Student: The target is a MerR family transcriptional regulator from Faecousia.

Target sequence: MSERITLAQLAAISMLTERTLRSYLKRGLLAGEKTPGGWRFTAEQTAAFLALPQVCSASNARRNAVAEDFIQRRMDTTGQLCAVLDLPVAAAELCRTVAALAAEHGVTMAFSGDAALSRVTLRGPAQDVLAALQALSVYFPGKSCRISG

Starting minibinder: GYKIFYFRIYDENGKKIGFLSALIIAKYDEDDDEDNKIIRKILKFLLKVAEKTKKELKKKGIKVKYEIIERR

Computed backbone of the complex, before any changes:
Amino acid sequence: MSERITLAQLAAISMLTERTLRSYLKRGLLAGEKTPGGWRFTAEQTAAFLALPQVCSASNARRNAVAEDFIQRRMDTTGQLCAVLDLPVAAAELCRTVAALAAEHGVTMAFSGDAALSRVTLRGPAQDVLAALQALSVYFPGKSCRISG
Amino acid sequence: GYKIFYFRIYDENGKKIGFLSALIIAKYDEDDDEDNKIIRKILKFLLKVAEKTKKELKKKGIKVKYEIIERR
């Protein structure tokens, strides 16, 4: 099991292009390690990046576009799902699982969050989305879930 | 057509625990048996998750209620 995620995986879960991510790397807003096999990012580096206000804003716009496109597309067949989950799980804890799911399922995924909350957006064929939801269900109610005032 | 599912969870005082929720939008043909199976699978999944959450939180001394809302 890899501890780190790749640039392609980060692009998939952030819904940003690799070109945009390389720009953030150049500007020092995205931290990672360059290896002979390409860029690698820890869960902590990924979560910190996704929590940046400008990244969060862009990711939210892209995530909303996925849901809006799902509703508006006339060419989509039936048997499709779009799901938005809010999980009381730190983004650093969940991001590796989401990255792996995005690589293995035929589902469009978007992911954002901070130290207290993660949001996953999924779109695709119903069976694929349901399979991804089942895989994510191990995080209900979340490791650090509490009802504190 | 479309069908929308909401899953929400509340503490025993009716306060929404806003960090634990789900929204699912399904595109389906209500006259198609296979599409109706998808709707039943979504409900089954949400019920399973809701009951699991309630049981796990009860083990931690946290009493909650949940709500699954289905809309057209």

Tutor: None of these binders has been made or tested, so every structure and binding effect is a prediction.

Student: The first trial mutates the binder with Y2K, L23G and A26P. Y2 lies against target I71 and hydrogen-bonds to its backbone, L23 pairs backbones with target V84, and A26 grazes target Q80 and L81. What happens?

Tutor: Predicted binding is greatly reduced, and no reliable complex emerges. Glycine and proline both suit strands poorly, so they may disrupt the binder's pairing strand, though the three effects cannot be separated.

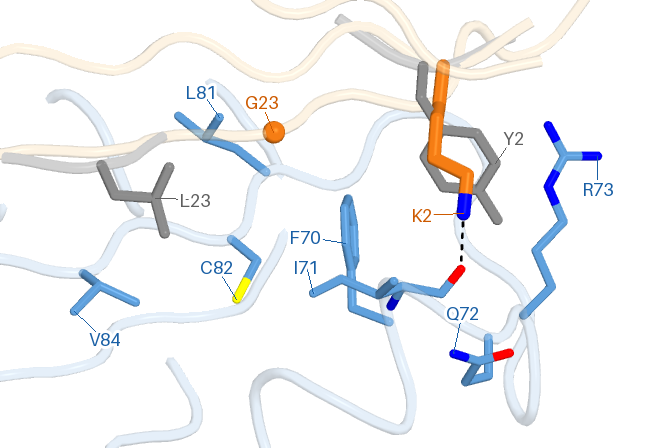
Y2K and L23G near target I71 and V84, with old side chains gray, new ones orange and target residues blue. The close-ups each come from a single predicted structure, whose polar contacts are dashed; the text counts only contacts that most of the models share.

Student: What about K60P? This helix lysine only brushes target G142, K143 and C145.

Tutor: It brings a large predicted loss, with no dependable placement on the target. Proline lacks a backbone amide hydrogen, so the damage is probably to the helix.

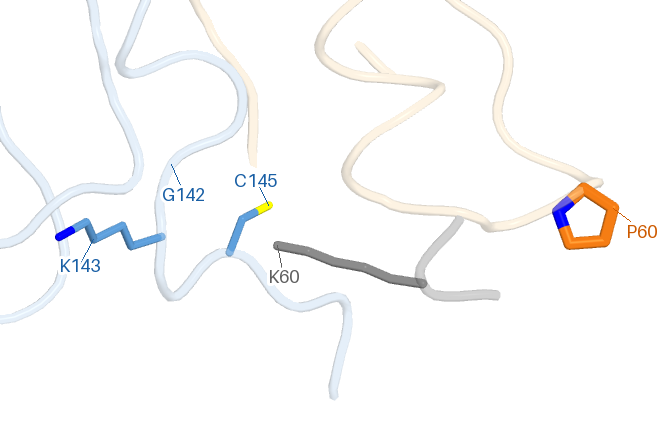
K60P laid onto the earlier pose, near target G142, K143 and C145.

Student: Next come I24L, K27N and K52D. Strand residue I24 lightly touches target L81, C82, A83 and L133. K27 packs and hydrogen-bonds with target F70 and pairs backbones with G79 and Q80. Helix residue K52 has no steady partner.

Tutor: The set is computed to be unfavorable. L24 rests on target L81, while N27 trades the lysine's contacts for packing and a hydrogen bond at target T77. Binder I42 also moves off target L81 toward L130. Weaker anchoring at the strand's end may contribute.

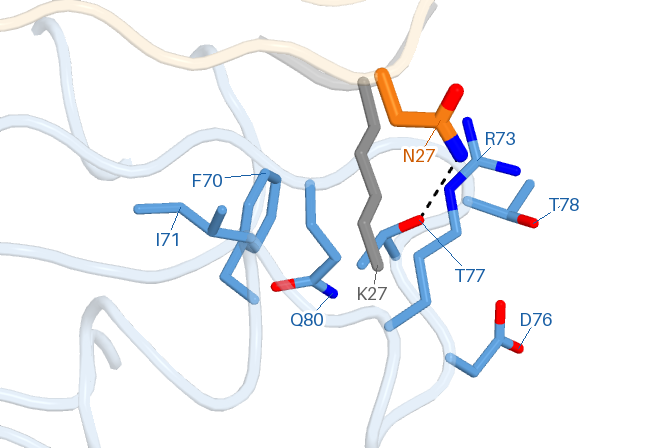
K27N among target F70, R73, T77 and Q80.

Student: And A26L, K48P and E56A? A26 skims target Q80 and L81. In the helix, K48 makes no lasting contact and E56 leans on target P141.

Tutor: This variant is far inferior by the score, and its position is uncertain. A proline in mid-helix is the likeliest cause, although it is not isolated.

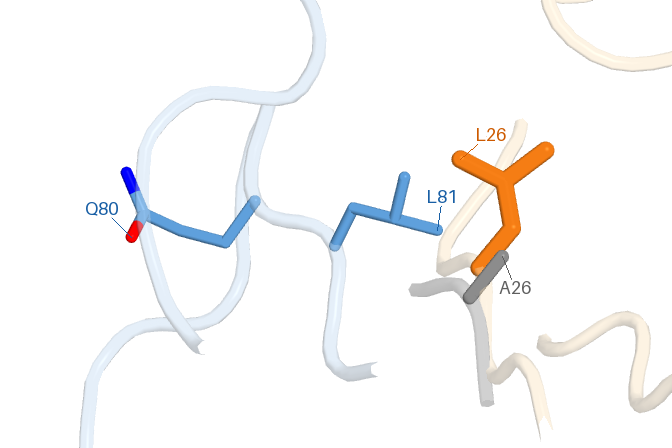
A26L beside target Q80 and L81.

Student: How does F45A fare? The ring extends from the binder's helix onto target L133, Q134 and S137.

Tutor: Predicted binding falls sharply, and no convincing complex forms. Alanine presumably leaves a gap where the ring covered the target's helix.

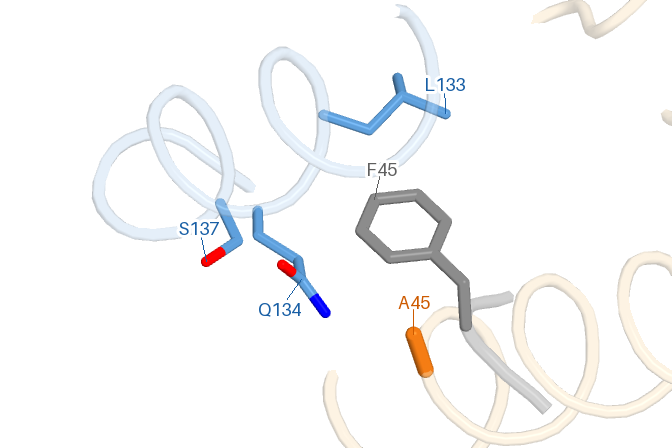
F45A facing target L133, Q134 and S137.

Student: I62V shortens a loop residue that touches target I147. What follows?

Tutor: Predicted binding is essentially unchanged. Valine makes no steady target contact, suggesting that this peripheral one contributes little.

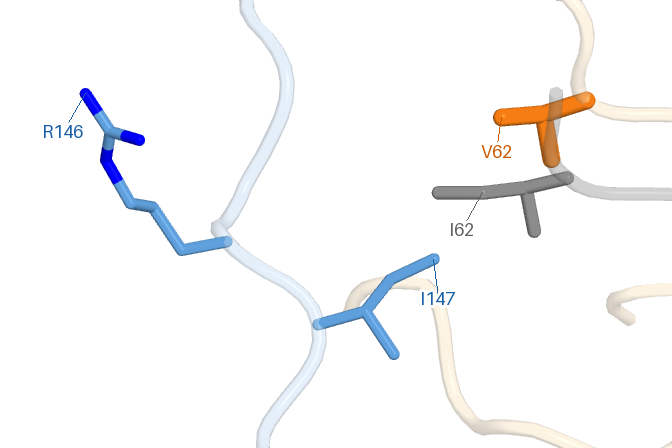
I62V near target R146 and I147.

Student: Take S21F, K41Q and E56L. Strand residue S21 hydrogen-bonds to target D86 through both backbone and side chain. K41, in the helix, lies on target L130, and E56 on target P141.

Tutor: Together they give a predicted loss. Q41 and L56 keep those partners, but F21 meets target L85 and the binder shifts. Binder L20 and A22 now pair with target D86 and V84, replacing S21 and L23. This slip in strand register may explain the cost.

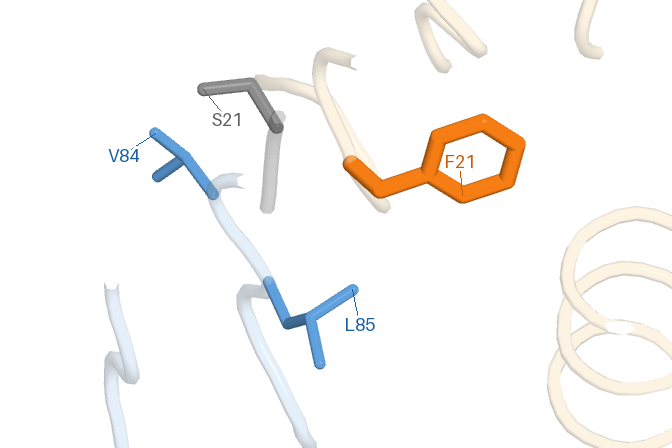
S21F near target V84 and L85, with the old binder laid onto the new pose.

Student: What of I24V, K27S and I42W? I24 grazes the target around L81, K27 holds target F70, G79 and Q80, and helix residue I42 sits against target L81.

Tutor: They are computed to be strongly unfavorable, leaving no trustworthy pose. Tryptophan may overcrowd the space beside target L81, but either strand mutation could share responsibility.

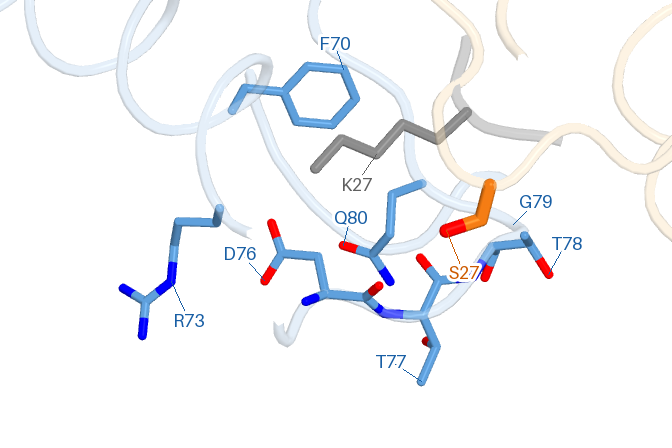
K27S laid onto the earlier pose, near target F70, G79 and Q80.

Student: F19G removes a ring from the loop before the pairing strand, where it brushes target D86, L87, P88 and L117. What is the result?

Tutor: A predicted gain, and this design becomes the reference. G19 forms a backbone hydrogen bond with target L87, extending the pairing. The ring offered little contact, and glycine's flexibility may let the backbone approach.

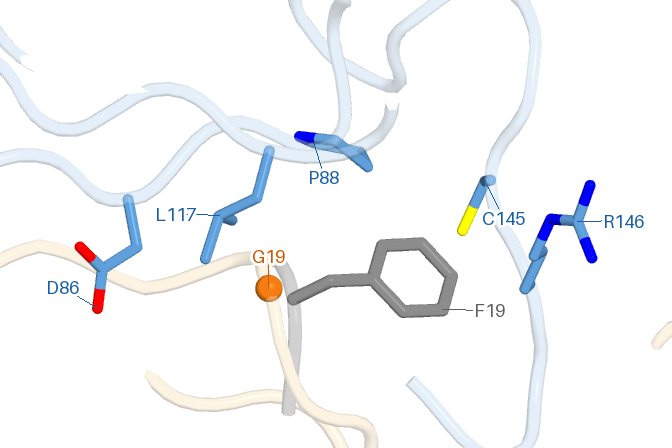
F19G near target D86, P88 and L117.

Student: With G19 in place, what does F45L do? Here F45 rests on target L133 and Q134.

Tutor: Predicted binding is much reduced. Leucine keeps only target L133, the binder shifts, and G19 loses its bond to target L87. Given the alanine result too, this site seems to need the ring's broad surface as well as hydrophobicity.

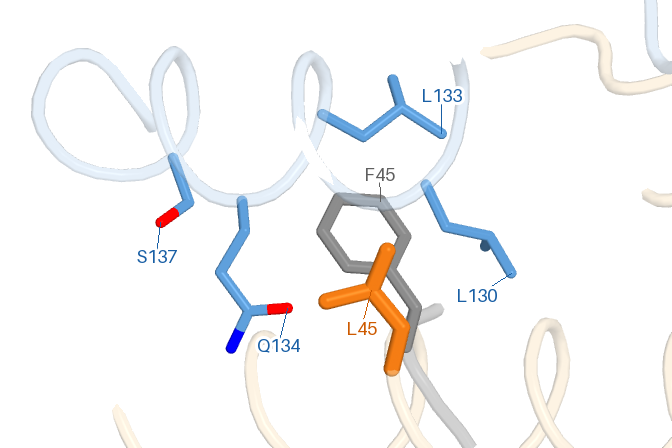
F45L facing target L130, L133 and Q134.

Student: Now I17L, A22M and K27E. Loop residue I17 touches target I147, and strand residue A22 hardly reaches target V84 and L85. K27 lies on target F70 and pairs with G79 and Q80.

Tutor: The combination is superior by the score, and all three mutations join G19 in the reference. L17 has no steady contact, but M22 reaches target L85 and F140. E27 forms a salt bridge with target R73, and packs and hydrogen-bonds with T77. Binder Y2 adds contacts to target F70 and R73. Hydrophobic filling and charge pairing are both plausible causes, and neither is isolated.

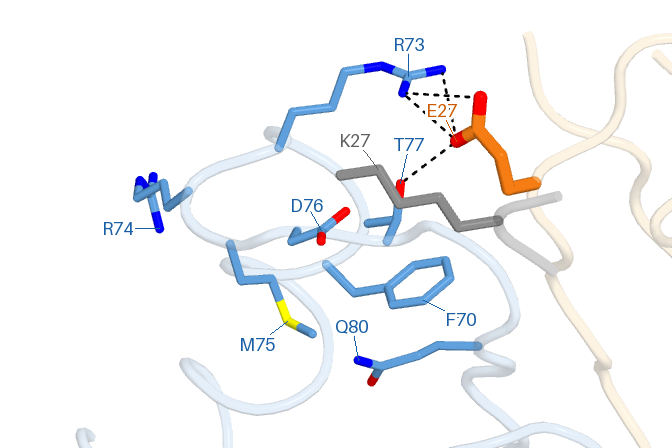
K27E near target F70, R73 and T77.

Student: How about G19K, S21F and L23I? These positions pair backbones with target L87, D86 and V84, respectively, and L23 also packs against V84.

Tutor: Predicted binding stays about level, so the reference stands. K19 gives up the bond to target L87 but touches L117, perhaps compensating. F21 and I23 keep their backbone pairing, so phenylalanine at 21 does not always shift the strand.

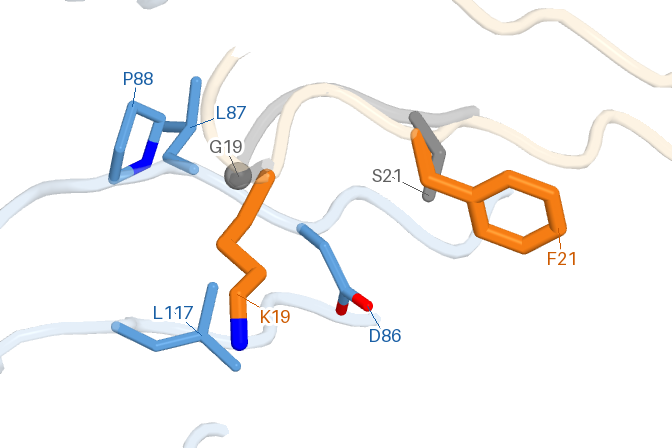
G19K and S21F near target D86, L87, P88 and L117.

Student: Consider A26H, E27R and K52L. A26 is just within reach of target Q80 and L81, E27 engages target R73 and T77, and K52 grazes target K143.

Tutor: The predicted loss is large. H26 hydrogen-bonds to the backbone of target Q80 and packs against L81, while L52 has no steady partner. R27 puts a positive charge beside target R73, so repulsion replacing the salt bridge is a likely contributor.

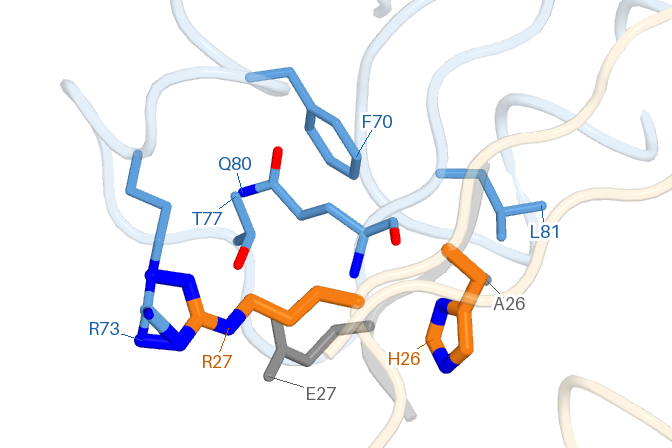
E27R and A26H near target R73, T77, Q80 and L81.

Student: What happens with L23F, K41L and I42K? L23 pairs and packs with target V84, K41 skims target L130, and I42 nestles against target L81 and L130.

Tutor: These are computed to be very unfavorable, with no credible complex. I suspect I42K, since burying a charge between leucines is costly, but this trial cannot single it out.

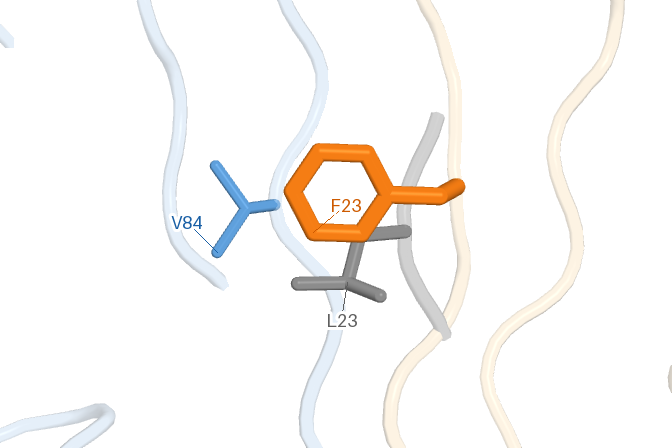
L23F beside target V84.

Student: And L23W, I25T and E27D, all in the pairing strand? L23 meets target V84, I25 covers target F70 and I71 while pairing with C82, and E27 holds target R73 and T77.

Tutor: Predicted binding drops steeply. The binder shifts, and W23 takes over I25's partners while still touching target V84. T25 moves to target T77, D27 has no steady contact, and binder S21 loses its pairing with target D86. Tryptophan may pull the strand toward the patch that the smaller, polar threonine covers poorly. Aspartate's shorter reach could also matter.

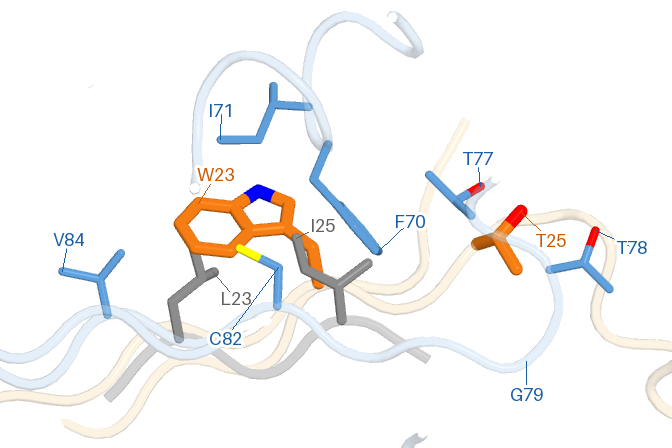
L23W and I25T near target F70, I71, C82 and V84, with the old binder laid onto the new pose.

Student: What about L23F, A26I and E56Q? L23 pairs and packs with target V84, A26 brushes target Q80 and L81, and E56 now rests on target G142.

Tutor: There is no clear predicted gain or loss, and the reference stays. F23 keeps target V84 and adds I71, I26 contacts target L81 and A126, and Q56 touches target P141. Binder Y2 loses target I71 and binder L20 loses target F140, possibly offsetting the additions. Phenylalanine can evidently fit at 23, which points toward the helix mutations in the earlier L23F trial.

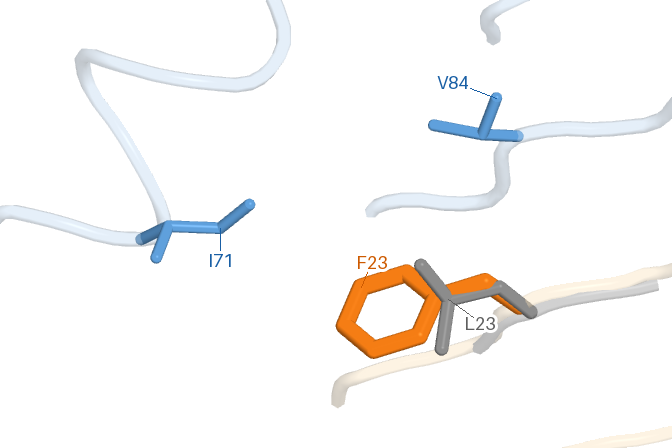
L23F beside target I71 and V84.

Student: Which design is best overall?

Tutor: The one carrying I17L, F19G, A22M and K27E. It is far superior to the start by the score, with a confidently predicted interface.

Final sequence: GYKIFYFRIYDENGKKLGGLSMLIIAEYDEDDDEDNKIIRKILKFLLKVAEKTKKELKKKGIKVKYEIIERR

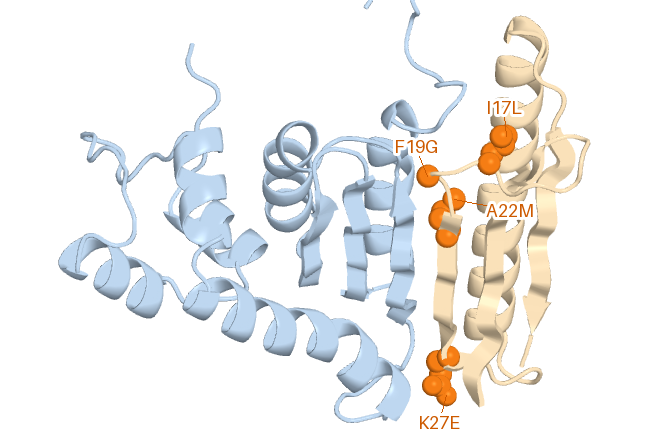
The whole final complex, with the target pale blue, the binder pale orange and side chains that differ from the start as orange spheres.

Student: So what does this target want from a binder?

Tutor: The predictions favor a strand held in register, with binder positions 21, 23 and 25 pairing with target D86, V84 and C82, and glycine at 19 extending the pairing to L87. They favor hydrophobic side chains along it: methionine at 22 for target L85 and F140, leucine, isoleucine or phenylalanine at 23, and isoleucine at 25, which shares target F70 and I71 with binder Y2. At 27 they favor glutamate facing target R73.

On the binder's helix, they favor phenylalanine at 45 over target L133 and Q134, and probably isoleucine at 42 against L81 and L130. They disfavor shrinking F45 or placing proline in the helix. Less certainly, because these came with other mutations, they disfavor glycine or proline within the pairing strand, tryptophan at 23 or 42, lysine at 42, and arginine or a short side chain at 27.